The target is bacterial ribosome-binding factor A: MMEADGRRPERVAEMILRELSQMLMRDLKDPRLRGVTLTRVKMSDDLRHGRVFFSHLEGHAHAAESVKGFRSASGFIRRQIGRALQLRYAPELDFEFDPGIENAARVDALLRANQPKGGA

The starting design is a 76-residue minibinder: MSERERREAAERELRELLEAARRGEGVMAYLSFSDRYIAEQFRAQVEQFDLTAAQAERLVRQMRVLERRAERRAAQ

The predicted pose of the binder on its target:
């Protein structure tokens, strides 16, 4: 896992995104995590810290509850990540709402509302 | 439009976007690995939940963000 290509932060971030997405779909049953979608993972260069970005079906209003759900599951998540990626030290993961995808979606909604065709 | 009609329209658009992403049609061929996984999560949400119109419309907007990212990658 920690070979030349496997040590790059981007590759590890993609693997973490995959594993966490599978956990959300299959294993994490905390109701505070219902409706969460993982959108991005950014890893530090030393692979000890990761930022996990998410969105929610209900938008930003549920961000604080989702963070609490992730915190409650943090031990399980870190163990599964460490095991699946064969890392000597499981990275510390911080979970935060993805302002980029929400901002882009807001801009798209404004553009659609201004279309001459009009909504139906 | 009624709530039902809004929901059905949004779900139809969402399924079209998700299918384009799955097949790699047009600009969706340029989705990153991560964005393909995001789209798969949206597909799972459509299958797992009875979405309201607002929720379905939100997912459509987020799929349009992914589409725009793919378009930018295609232009590089």
């Amino acid at each position: 896992m920690m070979e030349a290509d496997g040590r790059r932060p981007e590759r590890v971030a993609e693997m973490i995104l995959r594993e966490l997405s599978q956990m959300l779909m299959r294993d994490l049953k905390d109701p505070r995590l219902r409706g969460v979608t993982l959108t991005r993972v950014k890893m530090s260069d030393d692979l000890r810290h990761g930022r996990v970005f998410f969105s929610h079906l209900e938008g930003h209003a549920h961000a604080a509850e989702s963070v609490k759900g992730f915190r409650s599951a943090s031990g399980f998540i870190r163990r599964q990540i460490g095991r699946a990626l064969q890392l000597r030290y499981a990275p510390e993961l911080d979970f935060e709402f993805d302002p980029g995808i929400e901002n882009a979606a807001r801009v798209d909604a404004l553009l659609r509302a201004n279309q001459p065709k009009g909504g139906a | 439009m009624s709530e039902r009609e809004r929901r059905e329209a949004a779900e139809r658009e969402l399924r079209e976007l998700l299918e384009a992403a799955r097949r790699g049609e047009g600009v969706m061929a340029y989705l990153s690995f991560s964005d393909r996984y995001i789209a798969e999560q949206f597909r799972a949400q459509v299958e797992q939940f009875d979405l309201t119109a607002a929720q379905a419309e939100r997912l459509v907007r987020q799929m349009r963000v992914l589409e725009r990212r793919a378009e930018r990658r295609a232009a590089q």

The site spans a target helix carrying Leu17, Arg18, Ser21 and Met25, a strand from Val36 to Arg40, loops bearing Arg34, Gly35, Leu57 and Glu58, and another helix that includes Ile101. The binder meets it through helices 2 and 3 and their connecting loop. All structures and outcomes here are predicted, and none is measured. Each step modifies the baseline, the best design so far.

## Step 1: positions 34 and 62

The variant combining serine 34 to arginine with glutamine 62 to asparagine is predicted to bind better and becomes the baseline. Binder Ser34 only grazes the target, whereas arginine lies against target Leu17, Thr39 and Arg40, despite sharing Arg40's charge. Binder Asn62 still contacts target Ile101 but loses glutamine's hydrogen bond to Glu102, and binder Ile38 now also reaches Ile101. Added packing may outweigh the polar costs, though neither substitution is tested alone.

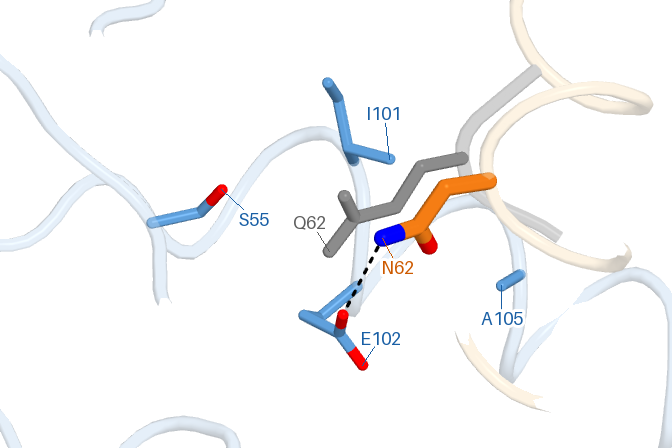
Glutamine 62 to asparagine, with the old side chain gray, the new one orange, and target residues including Ile101 and Glu102 blue. In every panel, a dashed line is a polar contact in that particular model; the discussion ignores those that don't recur across predictions.

## Step 2: positions 45 and 49

Relative to the baseline, glutamine 45 to lysine with phenylalanine 49 to isoleucine is expected to bind far worse. No reliable complex emerges. In the baseline, binder Gln45 hydrogen-bonds to target Thr37 and the backbone of Gly35 and Val36, while binder Phe49 rests on target Arg34 and Leu57. Lysine's side chain cannot accept hydrogen bonds and probably disrupts this network, although isoleucine may contribute.

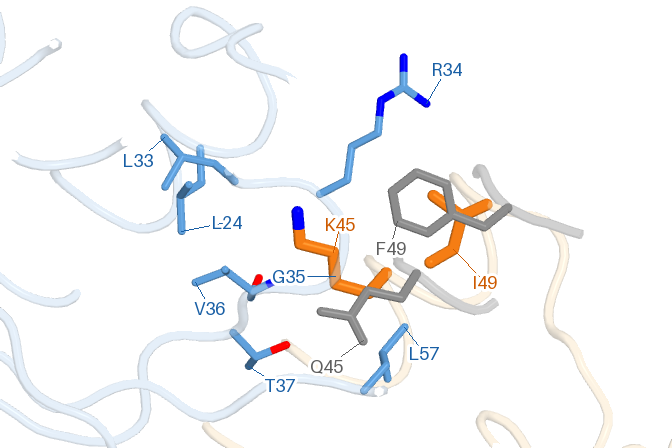
Glutamine 45 to lysine and phenylalanine 49 to isoleucine, near target Arg34, Gly35, Val36, Thr37 and Leu57.

## Step 3: position 45

Glutamine 45 to serine makes predicted binding much weaker. Serine touches target Leu57 but makes none of glutamine's hydrogen bonds, probably because it is too short. The binder shifts, losing the packing of its Gln41 on target Ser21 and its Ala44 on target Met25.

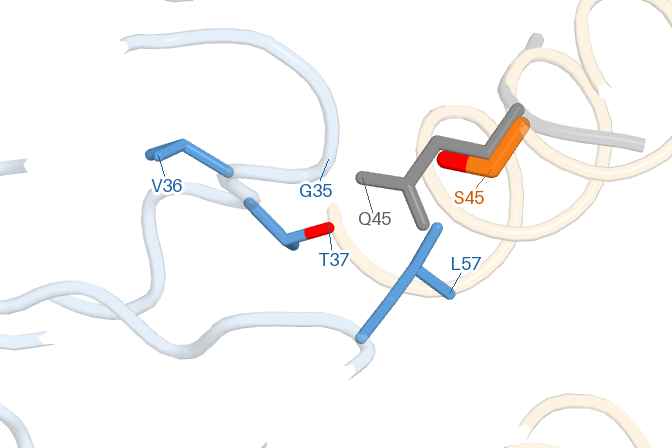
Glutamine 45 to serine, beside target Gly35, Val36, Thr37 and Leu57.

## Step 4: positions 42 and 58

With phenylalanine 42 to tryptophan and arginine 58 to glutamate, the binder is modelled as a far weaker hit. Its placement is uncertain. Baseline Phe42 covers target Thr37, and baseline Arg58 hydrogen-bonds to the target's Leu57 backbone and forms a salt bridge with Glu102. The larger ring, the charge reversal or both could be responsible.

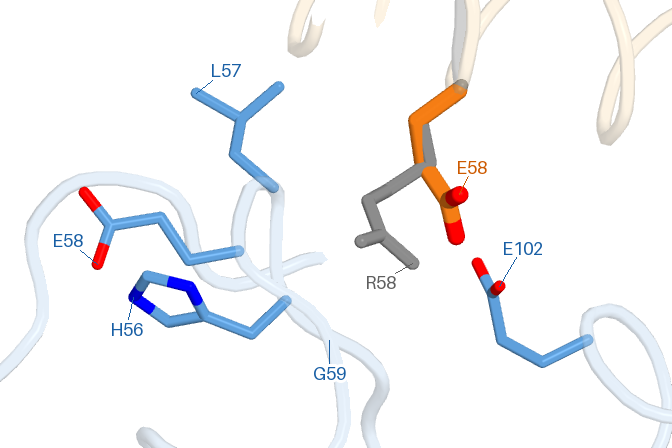
Arginine 58 to glutamate, overlaid on the baseline pose near target Leu57, Glu58 and Glu102.

## Step 5: position 38

Against the baseline, the isoleucine 38 to lysine variant is predicted to be much the weaker binder. It has no dependable bound arrangement. Isoleucine sits against target Thr39 and Ile101, where a charged group would probably lose water without gaining a compensating partner.

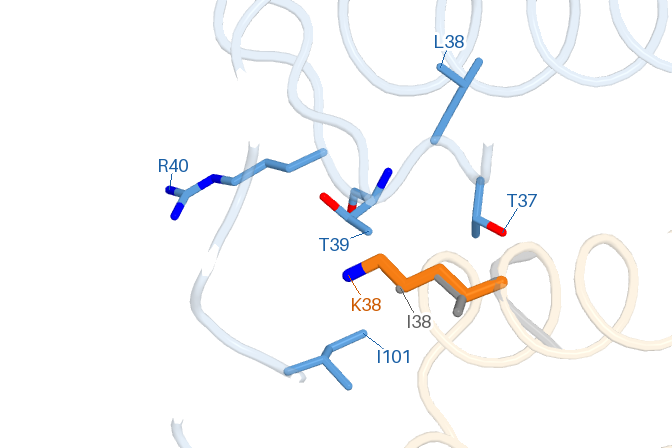
Isoleucine 38 to lysine, overlaid on the baseline pose near target Thr39 and Ile101.

## Step 6: position 49

Phenylalanine 49 to leucine is computed to enhance affinity and is carried forward. The ring contacts target Arg34 and Leu57, whereas leucine only brushes Arg34 and Gly35. Binder Gln45 also loses its hydrogen bond to the target's Gly35 backbone. These contacts do not explain the gain.

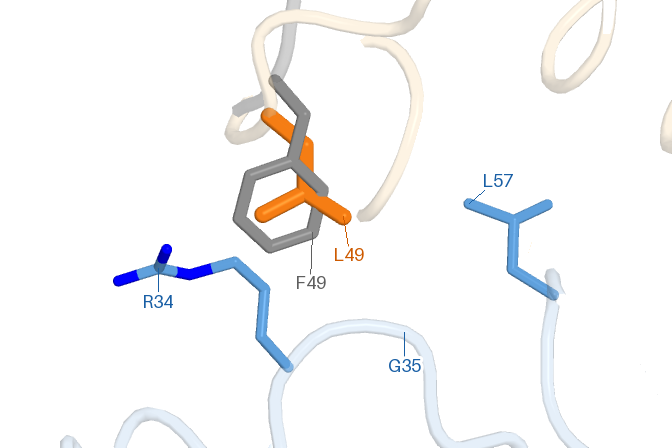
Phenylalanine 49 to leucine, beside target Arg34, Gly35 and Leu57.

## Step 7: position 38

The isoleucine 38 to leucine variant is predicted to bind worse and is dropped. Isoleucine fits against target Thr37, Thr39 and Ile101, but leucine makes only glancing contact. Binder Gln45 regains its bond to target Gly35 while losing that to Thr37. Since the two isomers are similarly hydrophobic, the position of the branch probably matters.

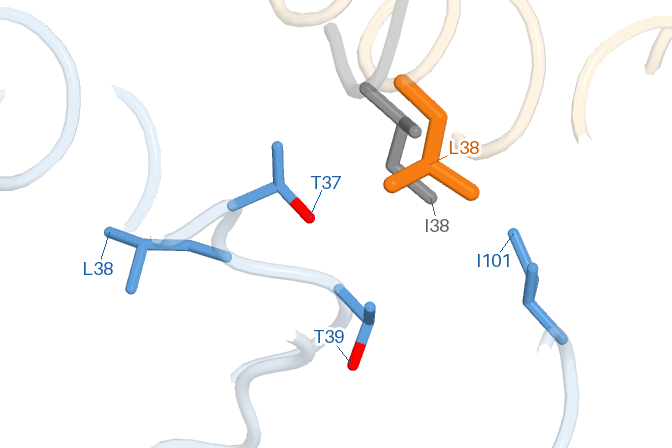
Isoleucine 38 to leucine, beside target Thr37, Leu38, Thr39 and Ile101.

## Step 8: position 38

Relative to the baseline, the isoleucine 38 to alanine variant is expected to bind far worse. It cannot be placed with confidence. A lone methyl group probably leaves the space against target Thr37, Thr39 and Ile101 unfilled.

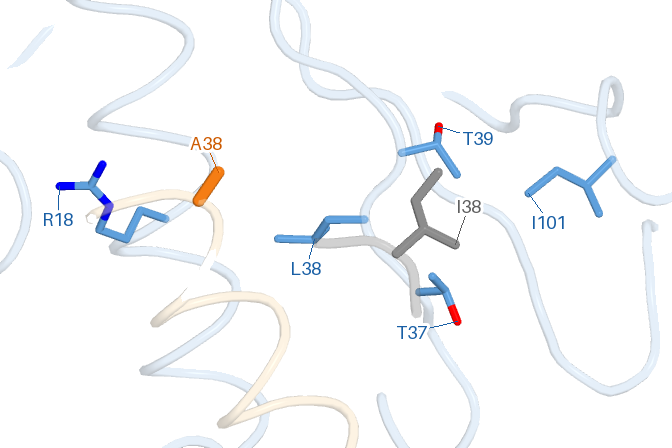
Isoleucine 38 to alanine, overlaid on the baseline pose near target Thr37, Thr39 and Ile101.

## Step 9: positions 34 and 44

Arginine 34 to serine with alanine 44 to lysine makes modelled binding much weaker. Serine gives up the packing against target Arg40 and only skims Leu17 and Thr39. Lysine, like alanine, touches target Met25. Binder Leu51 gains contact with target Leu57, while binder Gln45 loses target Gly35. The result fits a useful role for binder Arg34, but a penalty from lysine cannot be excluded.

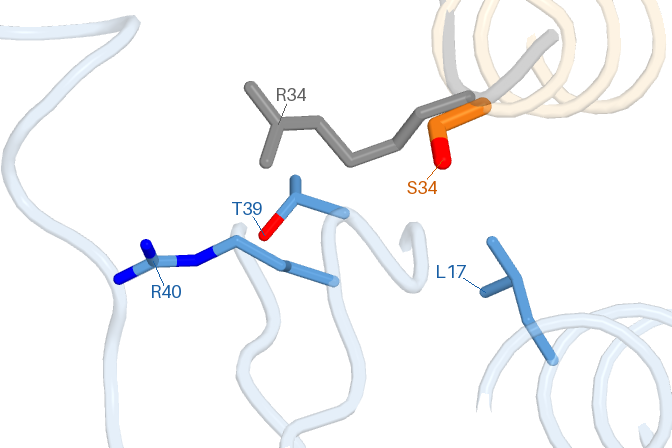
Arginine 34 to serine, beside target Leu17, Thr39 and Arg40.

## Step 10: position 42

With phenylalanine 42 to glutamate, the binder is a far weaker predicted hit. No convincing pose results. The substitution trades a ring resting on target Thr37 for a carboxylate, which probably packs poorly and is costly to shield from water.

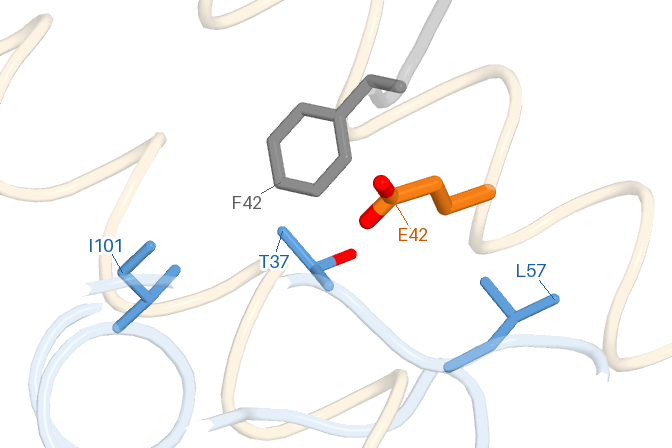
Phenylalanine 42 to glutamate, overlaid on the baseline pose near target Thr37, Leu57 and Ile101.

## Step 11: positions 55 and 58

Against the baseline, glutamine 55 to arginine with arginine 58 to valine gives a much weaker predicted binder. Its bound geometry is unresolved. Both original residues lean on target Leu57, with binder Gln55 hydrogen-bonding to target Glu58 and binder Arg58 to the Leu57 backbone. Valine's side chain cannot supply the latter bond, though either substitution could loosen the hold on this loop.

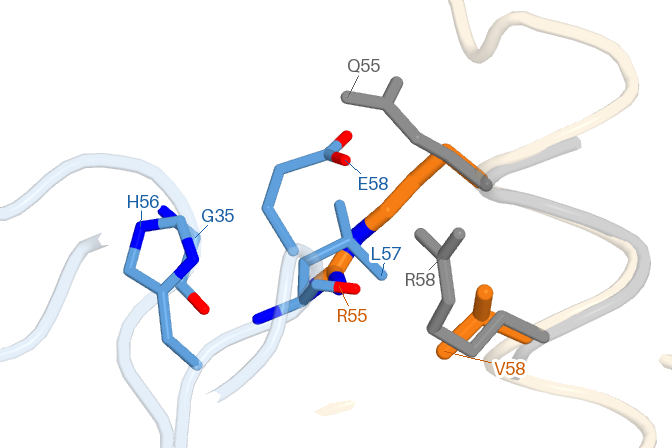
Glutamine 55 to arginine and arginine 58 to valine, overlaid on the baseline pose near target Leu57 and Glu58.

## Step 12: position 37

Tyrosine 37 to phenylalanine is computed to be roughly neutral for affinity, so the baseline stands. Tyrosine contacts target Arg18, and phenylalanine adds Leu17 and Ser21. However, binder Gln41 loses its packing and hydrogen bond with Ser21, which may cancel the benefit.

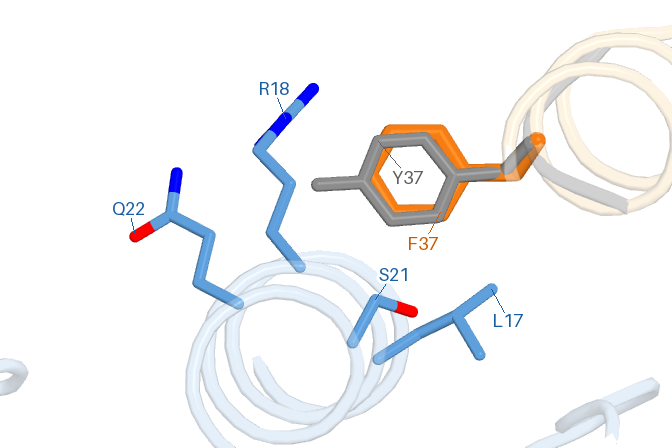
Tyrosine 37 to phenylalanine, beside target Leu17, Arg18 and Ser21.

## Step 13: position 37

The tyrosine 37 to leucine variant is predicted to bind better and becomes the baseline. Leucine keeps contact with target Arg18 and adds Leu17. Binder Arg34 also gains contact with target Leu17, and binder Gln41 with target Met25. Unlike phenylalanine, the smaller leucine appears to add packing without pulling Gln41 from target Ser21.

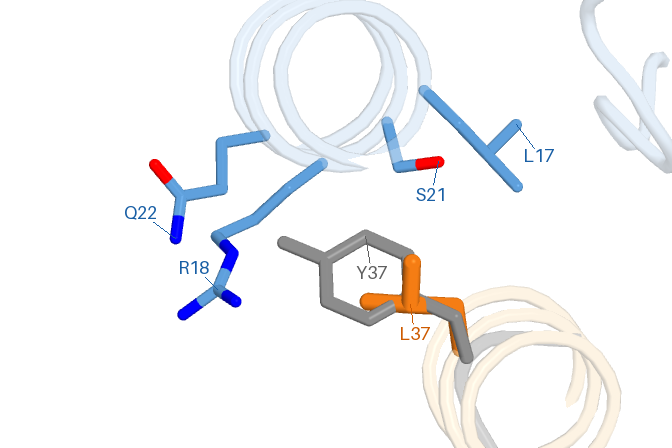
Tyrosine 37 to leucine, beside target Leu17, Arg18 and Ser21.

## Step 14: position 68

The arginine 68 to threonine variant is expected to bind about as well as the baseline and is not retained. Binder Arg68 forms a salt bridge with target Asp108 in the starting design but scarcely reaches it in the baseline. Threonine makes no persistent contact, and there is probably little to lose.

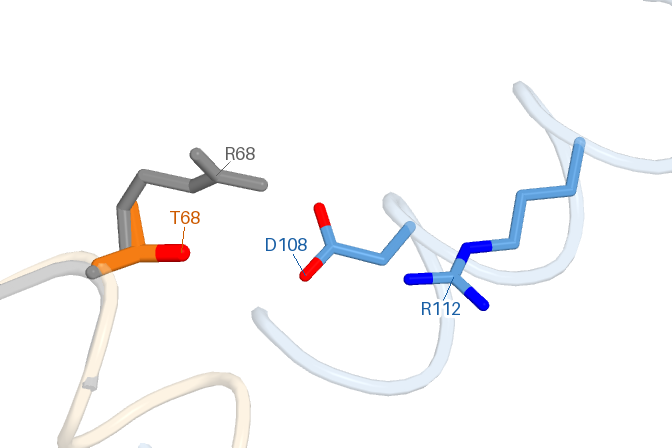
Arginine 68 to threonine, with target Asp108 and Arg112.

## Step 15: positions 34 and 38

Arginine 34 to tryptophan with isoleucine 38 to threonine makes predicted binding much weaker. No trustworthy pose is obtained. Baseline Arg34 lies along target Leu17 and Arg40, where a rigid ring may fit badly. Threonine keeps isoleucine's branching but offers target Thr37, Thr39 and Ile101 less nonpolar surface. This agrees with the sensitivity of position 38, without isolating it.

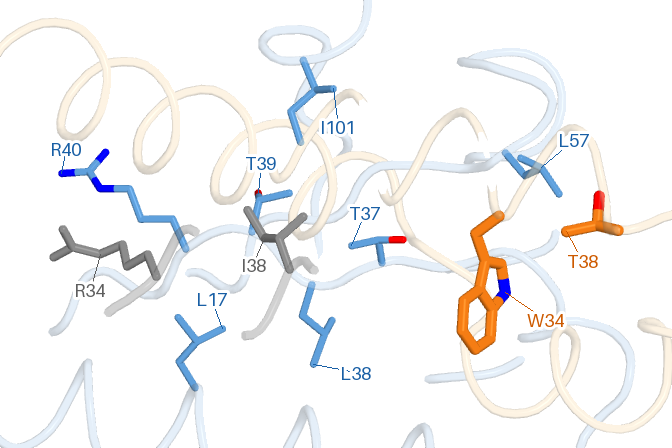
Arginine 34 to tryptophan and isoleucine 38 to threonine, overlaid on the baseline pose near target Leu17, Thr39, Arg40 and Ile101.

## Step 16: positions 45 and 58

With glutamine 45 to aspartate and arginine 58 to glycine, the binder is modelled as a far weaker hit. It adopts no well-defined position. Aspartate is shorter and lacks the amide that bonds to target Val36 and Thr37. Glycine removes the side chain holding target Leu57 and may destabilize helix 3. Either could account for the loss.

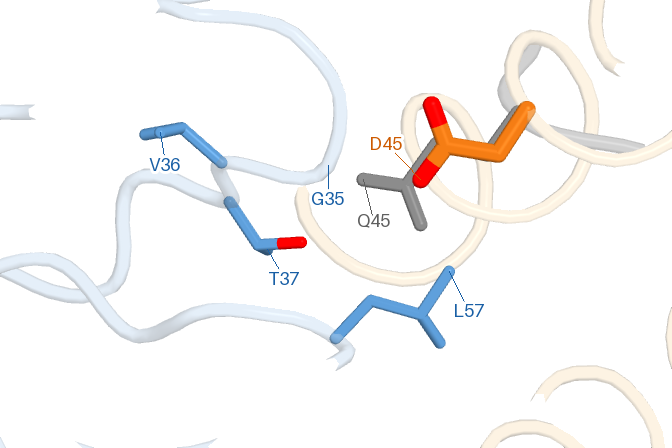
Glutamine 45 to aspartate, overlaid on the baseline pose near target Gly35, Val36 and Thr37.

## The resulting design

The best design is the step 13 variant: MSERERREAAERELRELLEAARRGEGVMAYLSFRDRLIAEQFRAQVEQLDLTAAQAERLVRNMRVLERRAERRAAQ

It carries serine 34 to arginine, tyrosine 37 to leucine, phenylalanine 49 to leucine and glutamine 62 to asparagine. Its predicted binding is far better than the starting design's, and its interface is confidently modelled.

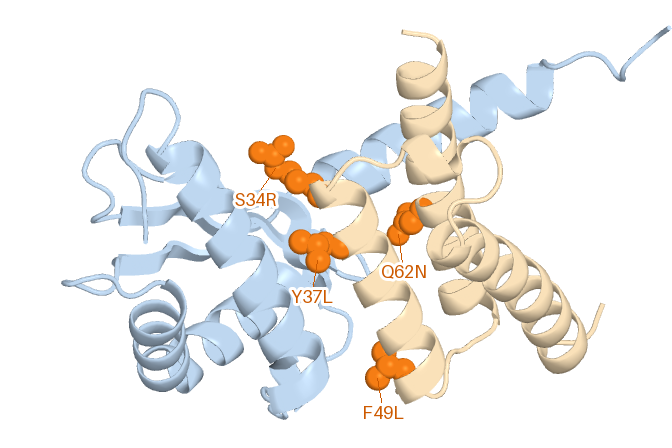
The final complex, with the target pale blue, the binder pale orange and side chains that differ from the start as orange spheres.

## What the target wants

The predictions favor an interface centered on binder helix 2, with Ile38 against target Thr37, Thr39 and Ile101, Phe42 over Thr37, and the Gln45 amide bonding to Val36 and Thr37. Binder Gln41, never varied, links target Ser21 and the Leu38 backbone. Around this core, they prefer leucine to the aromatic residues tested at binder positions 37 and 49. They also support binder Arg34 along target Leu17 and Arg40, and binder Gln55 and Arg58 as hydrogen-bonding partners for the target's Leu57 loop, though only through paired substitutions. Binder position 68 appears to matter little.

The predictions argue against charge at binder positions 38 and 42, a smaller or differently branched side chain at 38, and shortening Gln45 or removing its amide.